Substitutions in a nanobody designed against a response regulator receiver protein

The target is a response regulator receiver protein from Gammaproteobacteria.

Target sequence: MTTARPTVLLCDDSRALRMLAASQLEEAGFRVVGEAGNGHEAQAQYRALKPDVVLLDLVMPECDGRQALAGILEHDPQAKVVILSSLGAQSDIEHCLRSGARSYLQKPIDPEVMERVLREVLA

Starting nanobody, numbered sequentially along the chain: QLQLVESGGGLVQAGGSMRLSCAASGSISGYLMGWHRQAPGKQRELVAAIYGEQSGADDSVKGRFTISRDNTKNTVYLQMNSLKVEDTAVYYCARLDTKRYTLDYWGQGTQVTVSS

Here is the predicted structure of the unmutated complex.
């Protein structure tokens, strides 16, 4: 239990963000079990992988993060979803939190903040 | 504007090592930097990225390629070990927008050819 690394699904359309975040998550003792570049992939990957937590970008092509959040929570109301947001997205963040997201992180992601937020969500 | 000049490419035997350098005409401190590659007939793909002390690499090269930077020399490096024929490509240094993580400057590229 405490020796198992929490699993993360990382959803963002930016390869660079996913590459940097994945490296930081592994260093912090998390295991990235899947990645998604749009909201449809995020939902499909959630169903297949059942990750302990999802990092979910709000802005993605075709199916955005708000749609993906709704779809994931419809499938699994207990899903732990942390929103990734840009500066100035406060209304979108508030909407997602009211819709069941557990927390949020601002981009560019600070590794210490990310670890703390994920530990709190998983606690 | 910002100019990026790659160097260090060439012919190398499979299993070998090579270090690429990217000299910037201006400060790269505080910017997200990356190495991309484009093999013949394929799309350009991000291989490794670095932002501050954070770095990462594509799964296909993880453990073999390491990106680093020297801000006092305005230079980004790509150390490539255990090279494979599949690593043959033109390698480009790039600066990426930190908000959108999209490319906004890149260099002319340096050819890396890995022979078996």
């Amino acid at each position: 239990m405490t020796t198992a690394r929490p699993t993360v699904l990382l959803c963002d359309d930016s390869r660079a963000l996913r590459m940097l975040a994945a490296s930081q998550l592994e260093e912090a003792g998390f295991r990235v079990v899947g990645e998604a570049g749009n909201g449809h992939e995020a939902q499909a990957q959630y169903r297949a992988l059942k990750p302990d937590v999802v990092l979910l970008d709000l802005v993605m092509p075709e199916c955005d993060g708000r749609q993906a959040l709704a779809g994931i929570l419809e499938h699994d109301p207990q899903a732990k979803v942390v929103i990734l947001s840009s500066l100035g997205a406060q209304s979108d963040i508030e909407h997602c939190l009211r819709s069941g997201a557990r927390s949020y992180l601002q981009k560019p992601i600070d590794p210490e903040v990310m670890e703390r937020v994920l530990r709190e969500v998983l606690a | 504007q910002l100019q990026l000049v790659e160097s260090g490419g060439g012919l190398v035997q499979a299993g070998g090592s090579m270090r690429l350098s990217c000299a910037a005409s201006g400060s790269i401190s505080g910017y997200l930097m990356g190495w991309h590659r484009q093999a013949p007939g394929k799309q350009r793909e991000l291989v490794a990225a670095i932002y501050g002390e954070q770095s990462g690499a594509d799964d296909s090269v993880k453990g073999r390629f390491t990106i680093s930077r020297d801000n006092t020399k305005n230079t980004v490096y790509l150390q490539m070990n255990s090279l494979k024929v599949e690593d043959t490509a033109v390698y480009y240094c790039a600066r990426l927008d930190t908000k959108r993580y999209t490319l906004d400057y890149w260099g002319q590229g340096t050819q890396v050819t890995v022979s078996s």

All structures and changes in binding described here come from a prediction model, not from laboratory measurement.

Step 1. The starting nanobody is the first template and receives Y51->N in CDR2, where the tyrosine rests against P108 in a target loop. The mutation is predicted to be neutral, and the template is unchanged. N51 gives up the proline contact and only grazes target L20, while binder Q54 trades target P111 for L20. The ring at position 51 therefore seems dispensable in this pose.

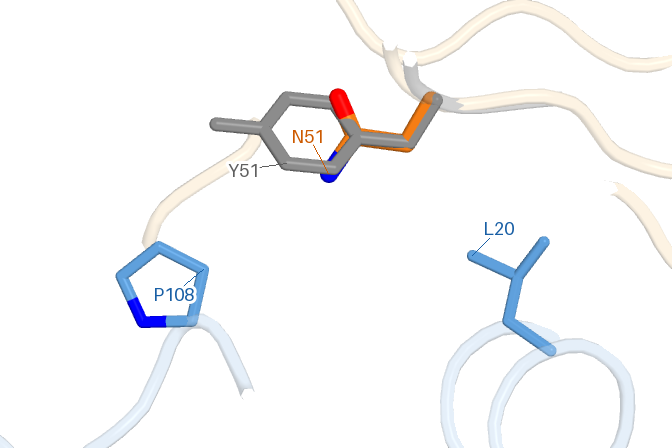
Y51->N is shown near target L20 and P108, with the old side chain in gray, the new one in orange and target residues in blue. In every panel, a dashed line is a polar contact in that particular model; the discussion ignores those that don't recur across predictions.

Step 2. K99->G removes a CDR3 lysine that has no stable contact with the target. The variant is favored by the calculation and becomes the template. G99 lies at the edge of contact with target V59, S86 and K107, and the nanobody shifts its pose. Binder L32 moves from target L20 to A16 and L17, and binder Y51 also reaches L17. A backbone hydrogen bond from binder S55 to target S23 is lost, as is a salt bridge from binder D58 to target R15. Removing a long, charged side chain, or making the backbone more flexible, may let CDR3 settle closer to the target loops.

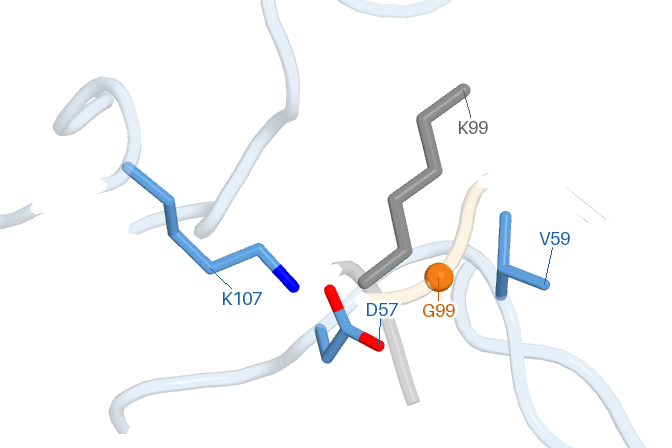
K99->G is shown with target D57, V59 and K107, the earlier binder superposed on the new pose.

Step 3. S55->G/L96->V/Y101->R alters one CDR2 and two CDR3 residues. In the template, S55 brushes target L20, L96 brushes target A16, and Y101 has no steady partner. The combination comes out far behind in the prediction and is dropped. R101 forms a salt bridge with target D13, but the pose moves, V96 loses contact and G55 remains peripheral. Binder Y51 and Q54 leave target L17 and Q24, respectively, and binder T98 loses its backbone hydrogen bond to target S86. The new charge pair apparently cannot offset these losses, although no single mutation can be blamed.

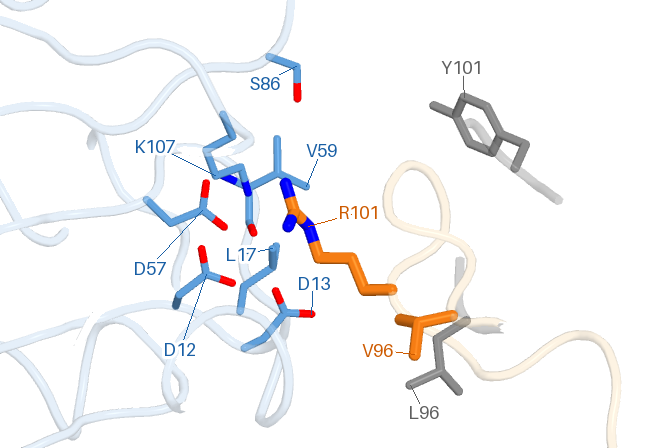
Y101->R and L96->V are shown with target residues including D13, L17 and S86, the earlier binder superposed on the new pose.

Step 4. In L32->N/S55->V/A57->S, the CDR1 leucine being replaced lies against target A16 and L17, while S55 and A57 make only glancing contact with target L20 and M19. The variant is strongly disfavored by the calculation and is not kept. The pose shifts, N32 merely skims target L20, and binder Y51 and T98 both come away from target L17. V55 gains a backbone hydrogen bond to target S23, while T98 loses its bond to target S86. Placing a polar amide against a nonpolar helix face is a plausible cause, but L32->N is not tested alone.

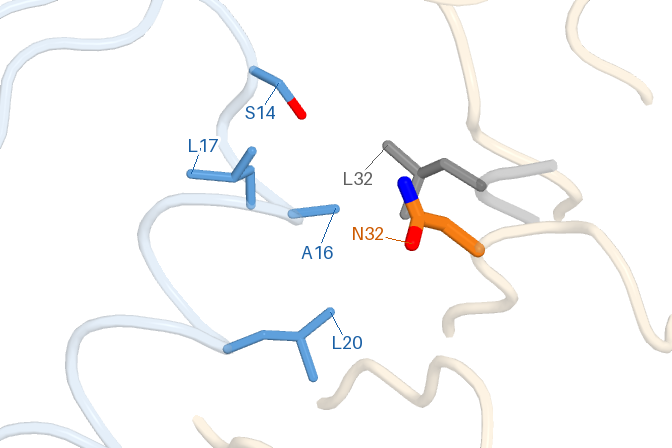
L32->N is shown beside target S14, A16, L17 and L20.

Step 5. A49->Q/R100->L changes a CDR2 alanine seated against target L20 and a CDR3 arginine that lightly touches target S86. The pair is predicted to be highly deleterious, so the template stands. The model cannot place this variant on the target with confidence, and no new contacts can be assigned. Glutamine may be too long and polar for the space that the alanine methyl group occupies, though a contribution from R100->L cannot be excluded.

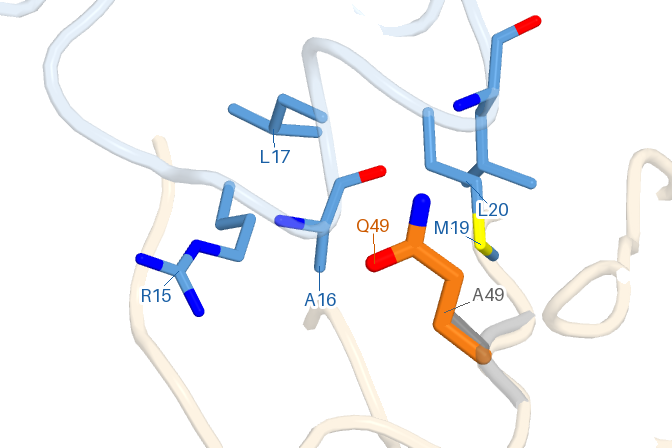
A49->Q is shown with target R15, A16, L17, M19 and L20, the variant superposed on the template's pose.

Step 6. Q54->L/G56->A modifies CDR2, where Q54 contacts target Q24 and G56 scarcely reaches target M19 and L20. The variant comes out ahead in the prediction, and both mutations enter the template. L54 keeps the Q24 contact and adds target P111, and A56 now packs against M19 and L20. The backbone hydrogen bond from binder T98 to target S86 is lost. Both mutations add nonpolar contact, which probably accounts for the gain, but their shares cannot be separated.

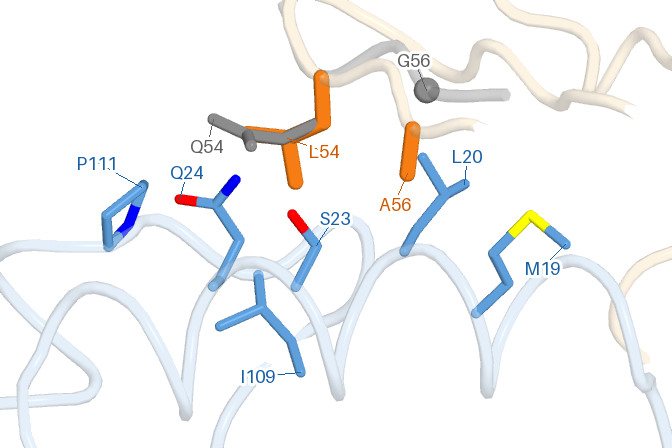
Q54->L/G56->A is shown with target M19, L20, S23, Q24, I109 and P111.

Step 7. A56->I enlarges the alanine that sits on target M19 and L20. The result is markedly inferior by the score, and alanine is retained. I56 touches the same two residues, and binder D58 regains its salt bridge with target R15. However, binder framework residue L46 loses its contact with R15, and binder A49 parts from L20. The larger side chain likely acts as a wedge, holding neighboring parts of the nanobody off the helix.

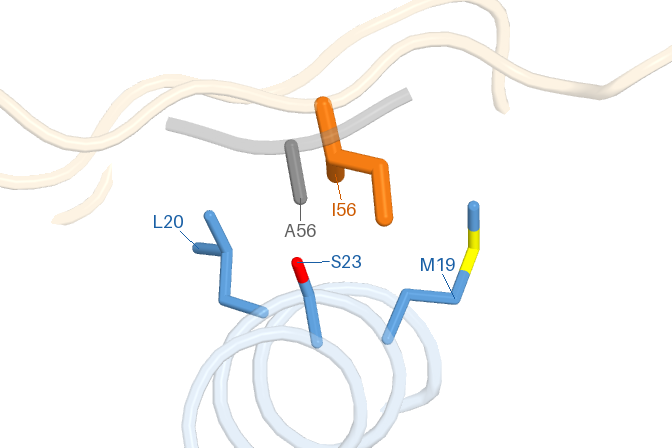
A56->I is shown against target M19, L20 and S23.

Step 8. D58->L replaces a CDR2 aspartate that lies against target M19 in the template. The calculation rates the two designs about equally, and the mutation is not carried forward. L58 keeps the M19 contact, and binder Y51 picks up target L20. An acidic and a nonpolar side chain serve similarly here, suggesting that the charge matters little in this pose.

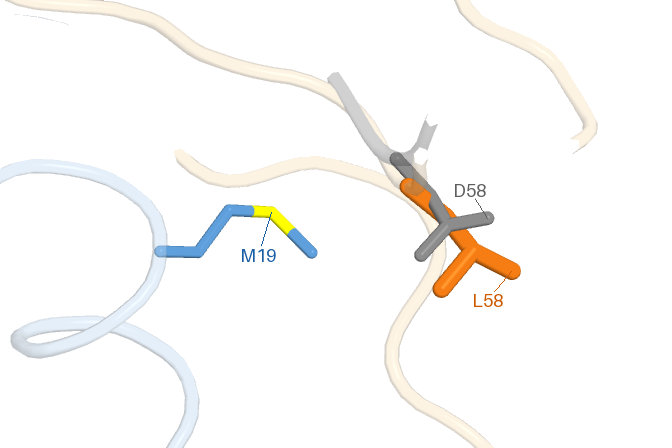
D58->L is shown next to target M19.

Step 9. S55->M/A57->W introduces larger side chains at two CDR2 positions, where S55 grazes target L20 and S23 and A57 grazes target M19. The pair is disfavored by the calculation and is set aside. M55 and W57 make the same marginal contacts as the residues they replace. The contacts do not explain the decline.

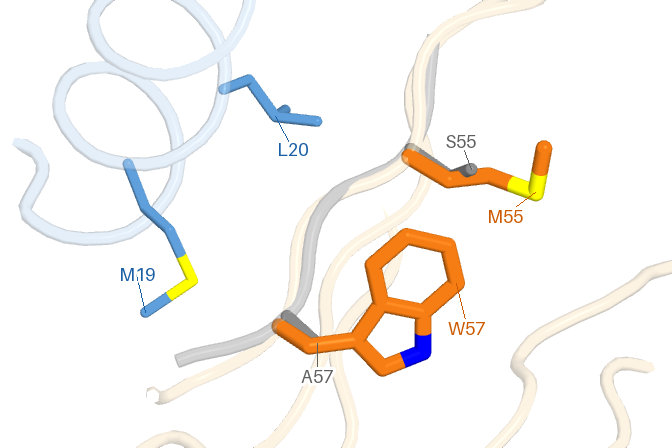
S55->M/A57->W is shown with target M19 and L20.

Step 10. S55->N/R100->H changes the same serine, on the fringe of target L20 and S23, together with a CDR3 arginine that has no persistent contact in this template. The predicted effect is neutral, and neither mutation is kept. N55 only brushes L20, and H100 finds no steady partner. Both positions seem to tolerate these polar replacements because they engage the target so little.

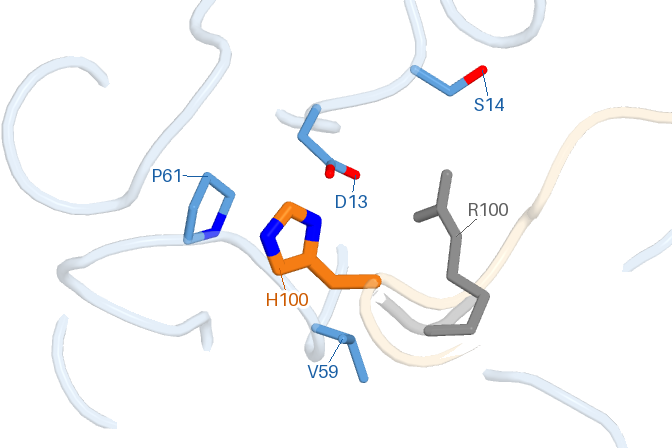
R100->H is shown with target D13, S14, V59 and P61.

Step 11. A56->L puts leucine in place of the alanine contacting target M19 and L20. The variant falls far behind in the prediction and is discarded. L56 still meets both residues, but binder L46 again separates from target R15. Leucine and isoleucine branch differently yet both carry a large penalty, which points to side-chain volume as the limit at position 56.

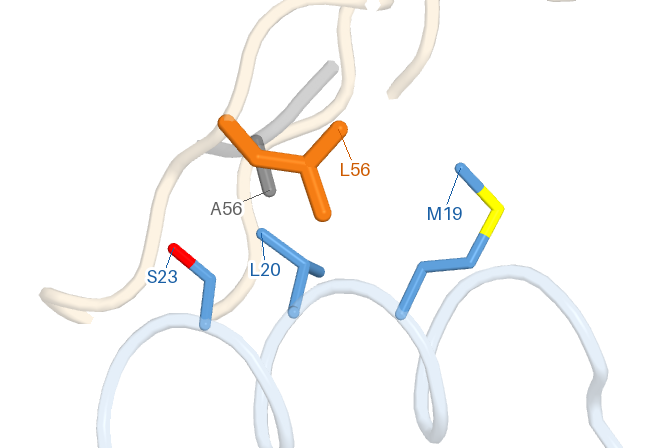
A56->L is shown against target M19, L20 and S23.

Step 12. Y51->F/L54->V/T98->S trims three interface residues. Y51 lies against target L17 and P108, L54 against target Q24 and P111, and T98 touches L17 while making a backbone hydrogen bond to target K107. The combination is superior by the score and becomes the template. F51 and V54 preserve their predecessors' contacts, and S98 keeps the hydrogen bond but no longer packs against L17. Slightly smaller side chains may fit together more easily, although the contacts give no clear explanation and this step does not distinguish among the three.

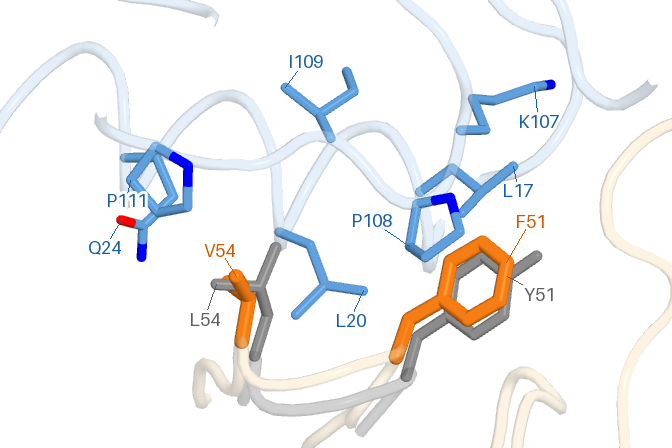
L54->V and Y51->F are shown with target residues including L17, Q24, P108 and P111.

Step 13. F51->W/A56->G enlarges the ring that meets target L17 and P108 and removes the methyl group that meets target M19 and L20. The calculation strongly disfavors the pair, leaving the template as it is. W51 adds a contact with target K107, whereas G56 hardly reaches the helix. Binder L32, R100 and Y101 lose their contacts with target L17, L87 and V59, respectively. The indole may displace nearby loops, the glycine may leave a gap, or both effects may contribute.

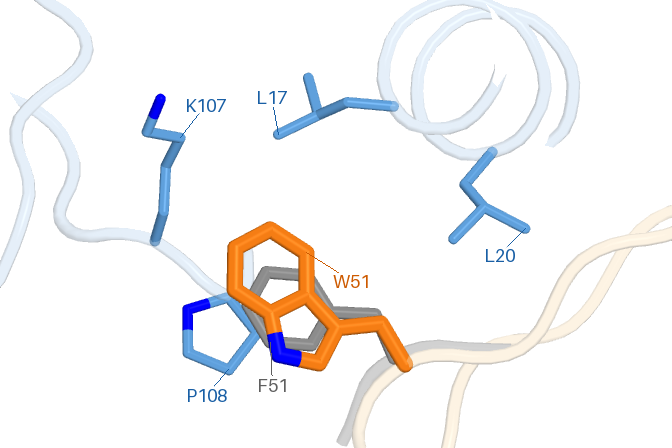
F51->W is shown among target L17, L20, K107 and P108.

Step 14. F51->Y restores the hydroxyl group to the ring lying against target L17 and P108. The variant comes out level in the prediction, and phenylalanine stays. Y51 makes the same contacts, although binder R100 leaves target L87. Because this reversal has little effect, the gain in step 12 probably comes from L54->V, T98->S or the two together.

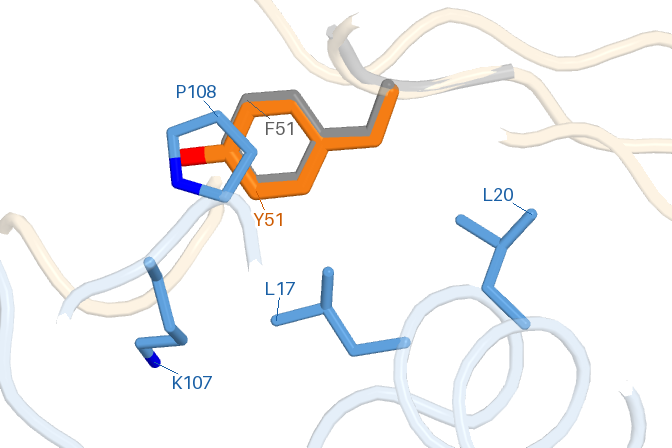
F51->Y is shown among target L17, L20, K107 and P108.

Step 15. Y101->L replaces a CDR3 tyrosine that now rests on V59 in a target loop. The mutation is predicted to be neutral and is not adopted. L101 maintains the V59 contact, and binder R100 again loses target L87. An aliphatic side chain appears to cover the valine about as well as an aromatic one.

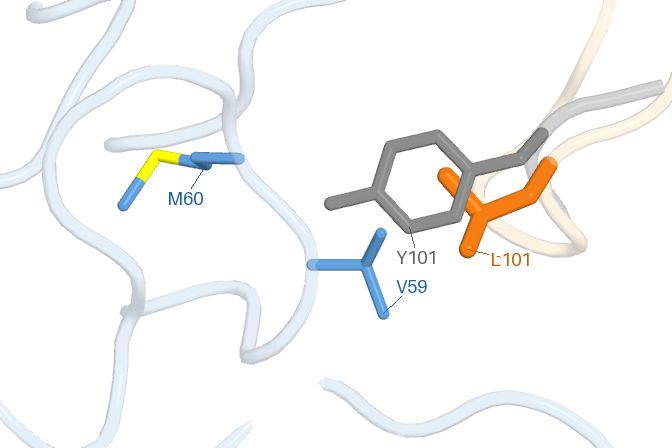
Y101->L is shown beside target V59 and M60.

Step 16. S55->W exchanges a serine in slight contact with target L20 for the largest side chain. The variant is comparable by the score, and serine is retained. W55 only skims target L20 and S23, and the contact between binder R100 and target L87 is lost. Position 55 probably has open space around it, so that added bulk neither obstructs the interface nor extends it.

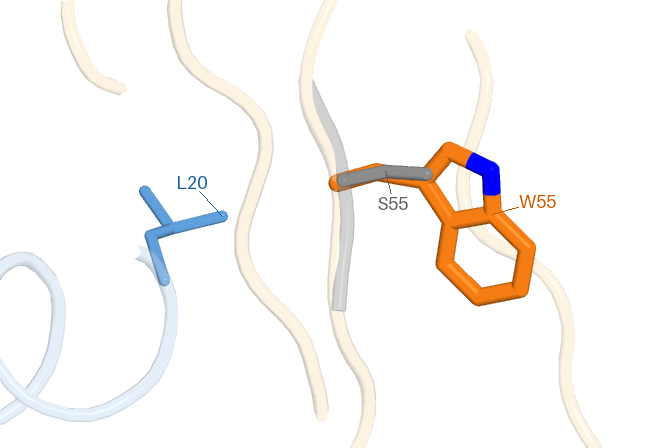
S55->W is shown near target L20.

Step 17. I50->L/A57->V/Y101->L changes two CDR2 residues that just reach target L20 and M19, respectively, along with the tyrosine on target V59. The calculation neither favors nor disfavors the combination, and the template is unchanged. L50 and V57 remain peripheral, L101 keeps the V59 contact, and binder R100 comes away from target L87. That last contact is absent from several neutral variants, so it seems to contribute little.

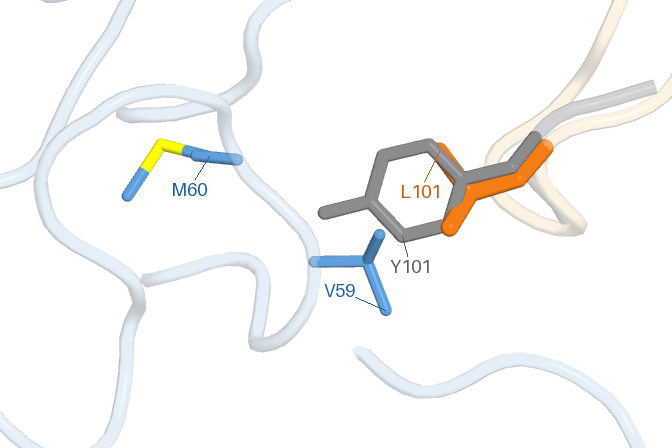
Y101->L from the triple mutant is shown with target V59 and M60.

The best design overall is the template from step 12, which carries Y51->F/Q54->V/G56->A/T98->S/K99->G relative to the starting nanobody. It comes out far ahead of the start in the prediction, and its interface is modelled with confidence.

Final sequence: QLQLVESGGGLVQAGGSMRLSCAASGSISGYLMGWHRQAPGKQRELVAAIFGEVSAADDSVKGRFTISRDNTKNTVYLQMNSLKVEDTAVYYCARLDSGRYTLDYWGQGTQVTVSS

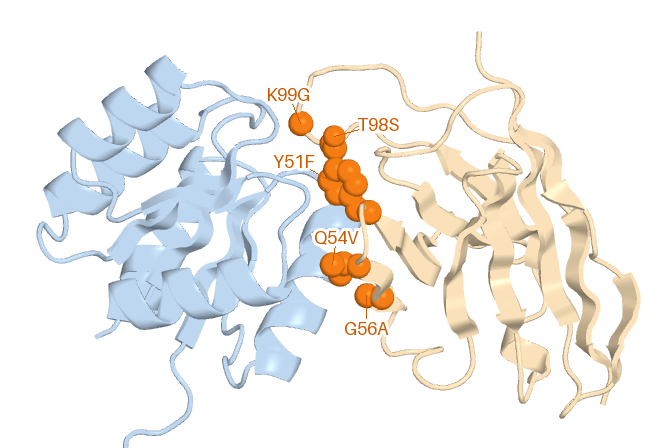
The final complex is shown with the target in pale blue, the nanobody in pale orange and the side chains that differ from the start as orange spheres.

Against this target, the predictions favor a close-fitting nonpolar surface over the helix that runs through target R15 to Q24. Binder L32 covers target A16 and L17, and binder framework L46 covers target R15, A16 and M19. Two binder alanines complete this patch, A49 against target A16 and L20, and A56 against target M19 and L20. Beside it, phenylalanine or tyrosine at binder position 51 spans target L17 and P108, and a compact aliphatic residue such as valine at position 54 spans target Q24 and P111.

In CDR3, the predictions favor glycine over lysine at position 99, the only gain traced to a single mutation. In the final model, binder G99 and S98 make backbone hydrogen bonds to target S86 and K107, respectively, and either tyrosine or leucine at position 101 can cover target V59. Elsewhere, binder positions 55 and 58 accept very different side chains without predicted benefit.

The clearest thing to avoid is bulk at binder position 56, where leucine and isoleucine are each strongly disfavored. Polar amides at 32 or 49, tryptophan at 51 or 57, glycine at 56 and arginine at 101 also call for caution, although each is introduced only alongside other mutations. Variants that gain a salt bridge while losing packing on the helix come out far behind, so the predictions favor preserving that packing over adding charge pairs.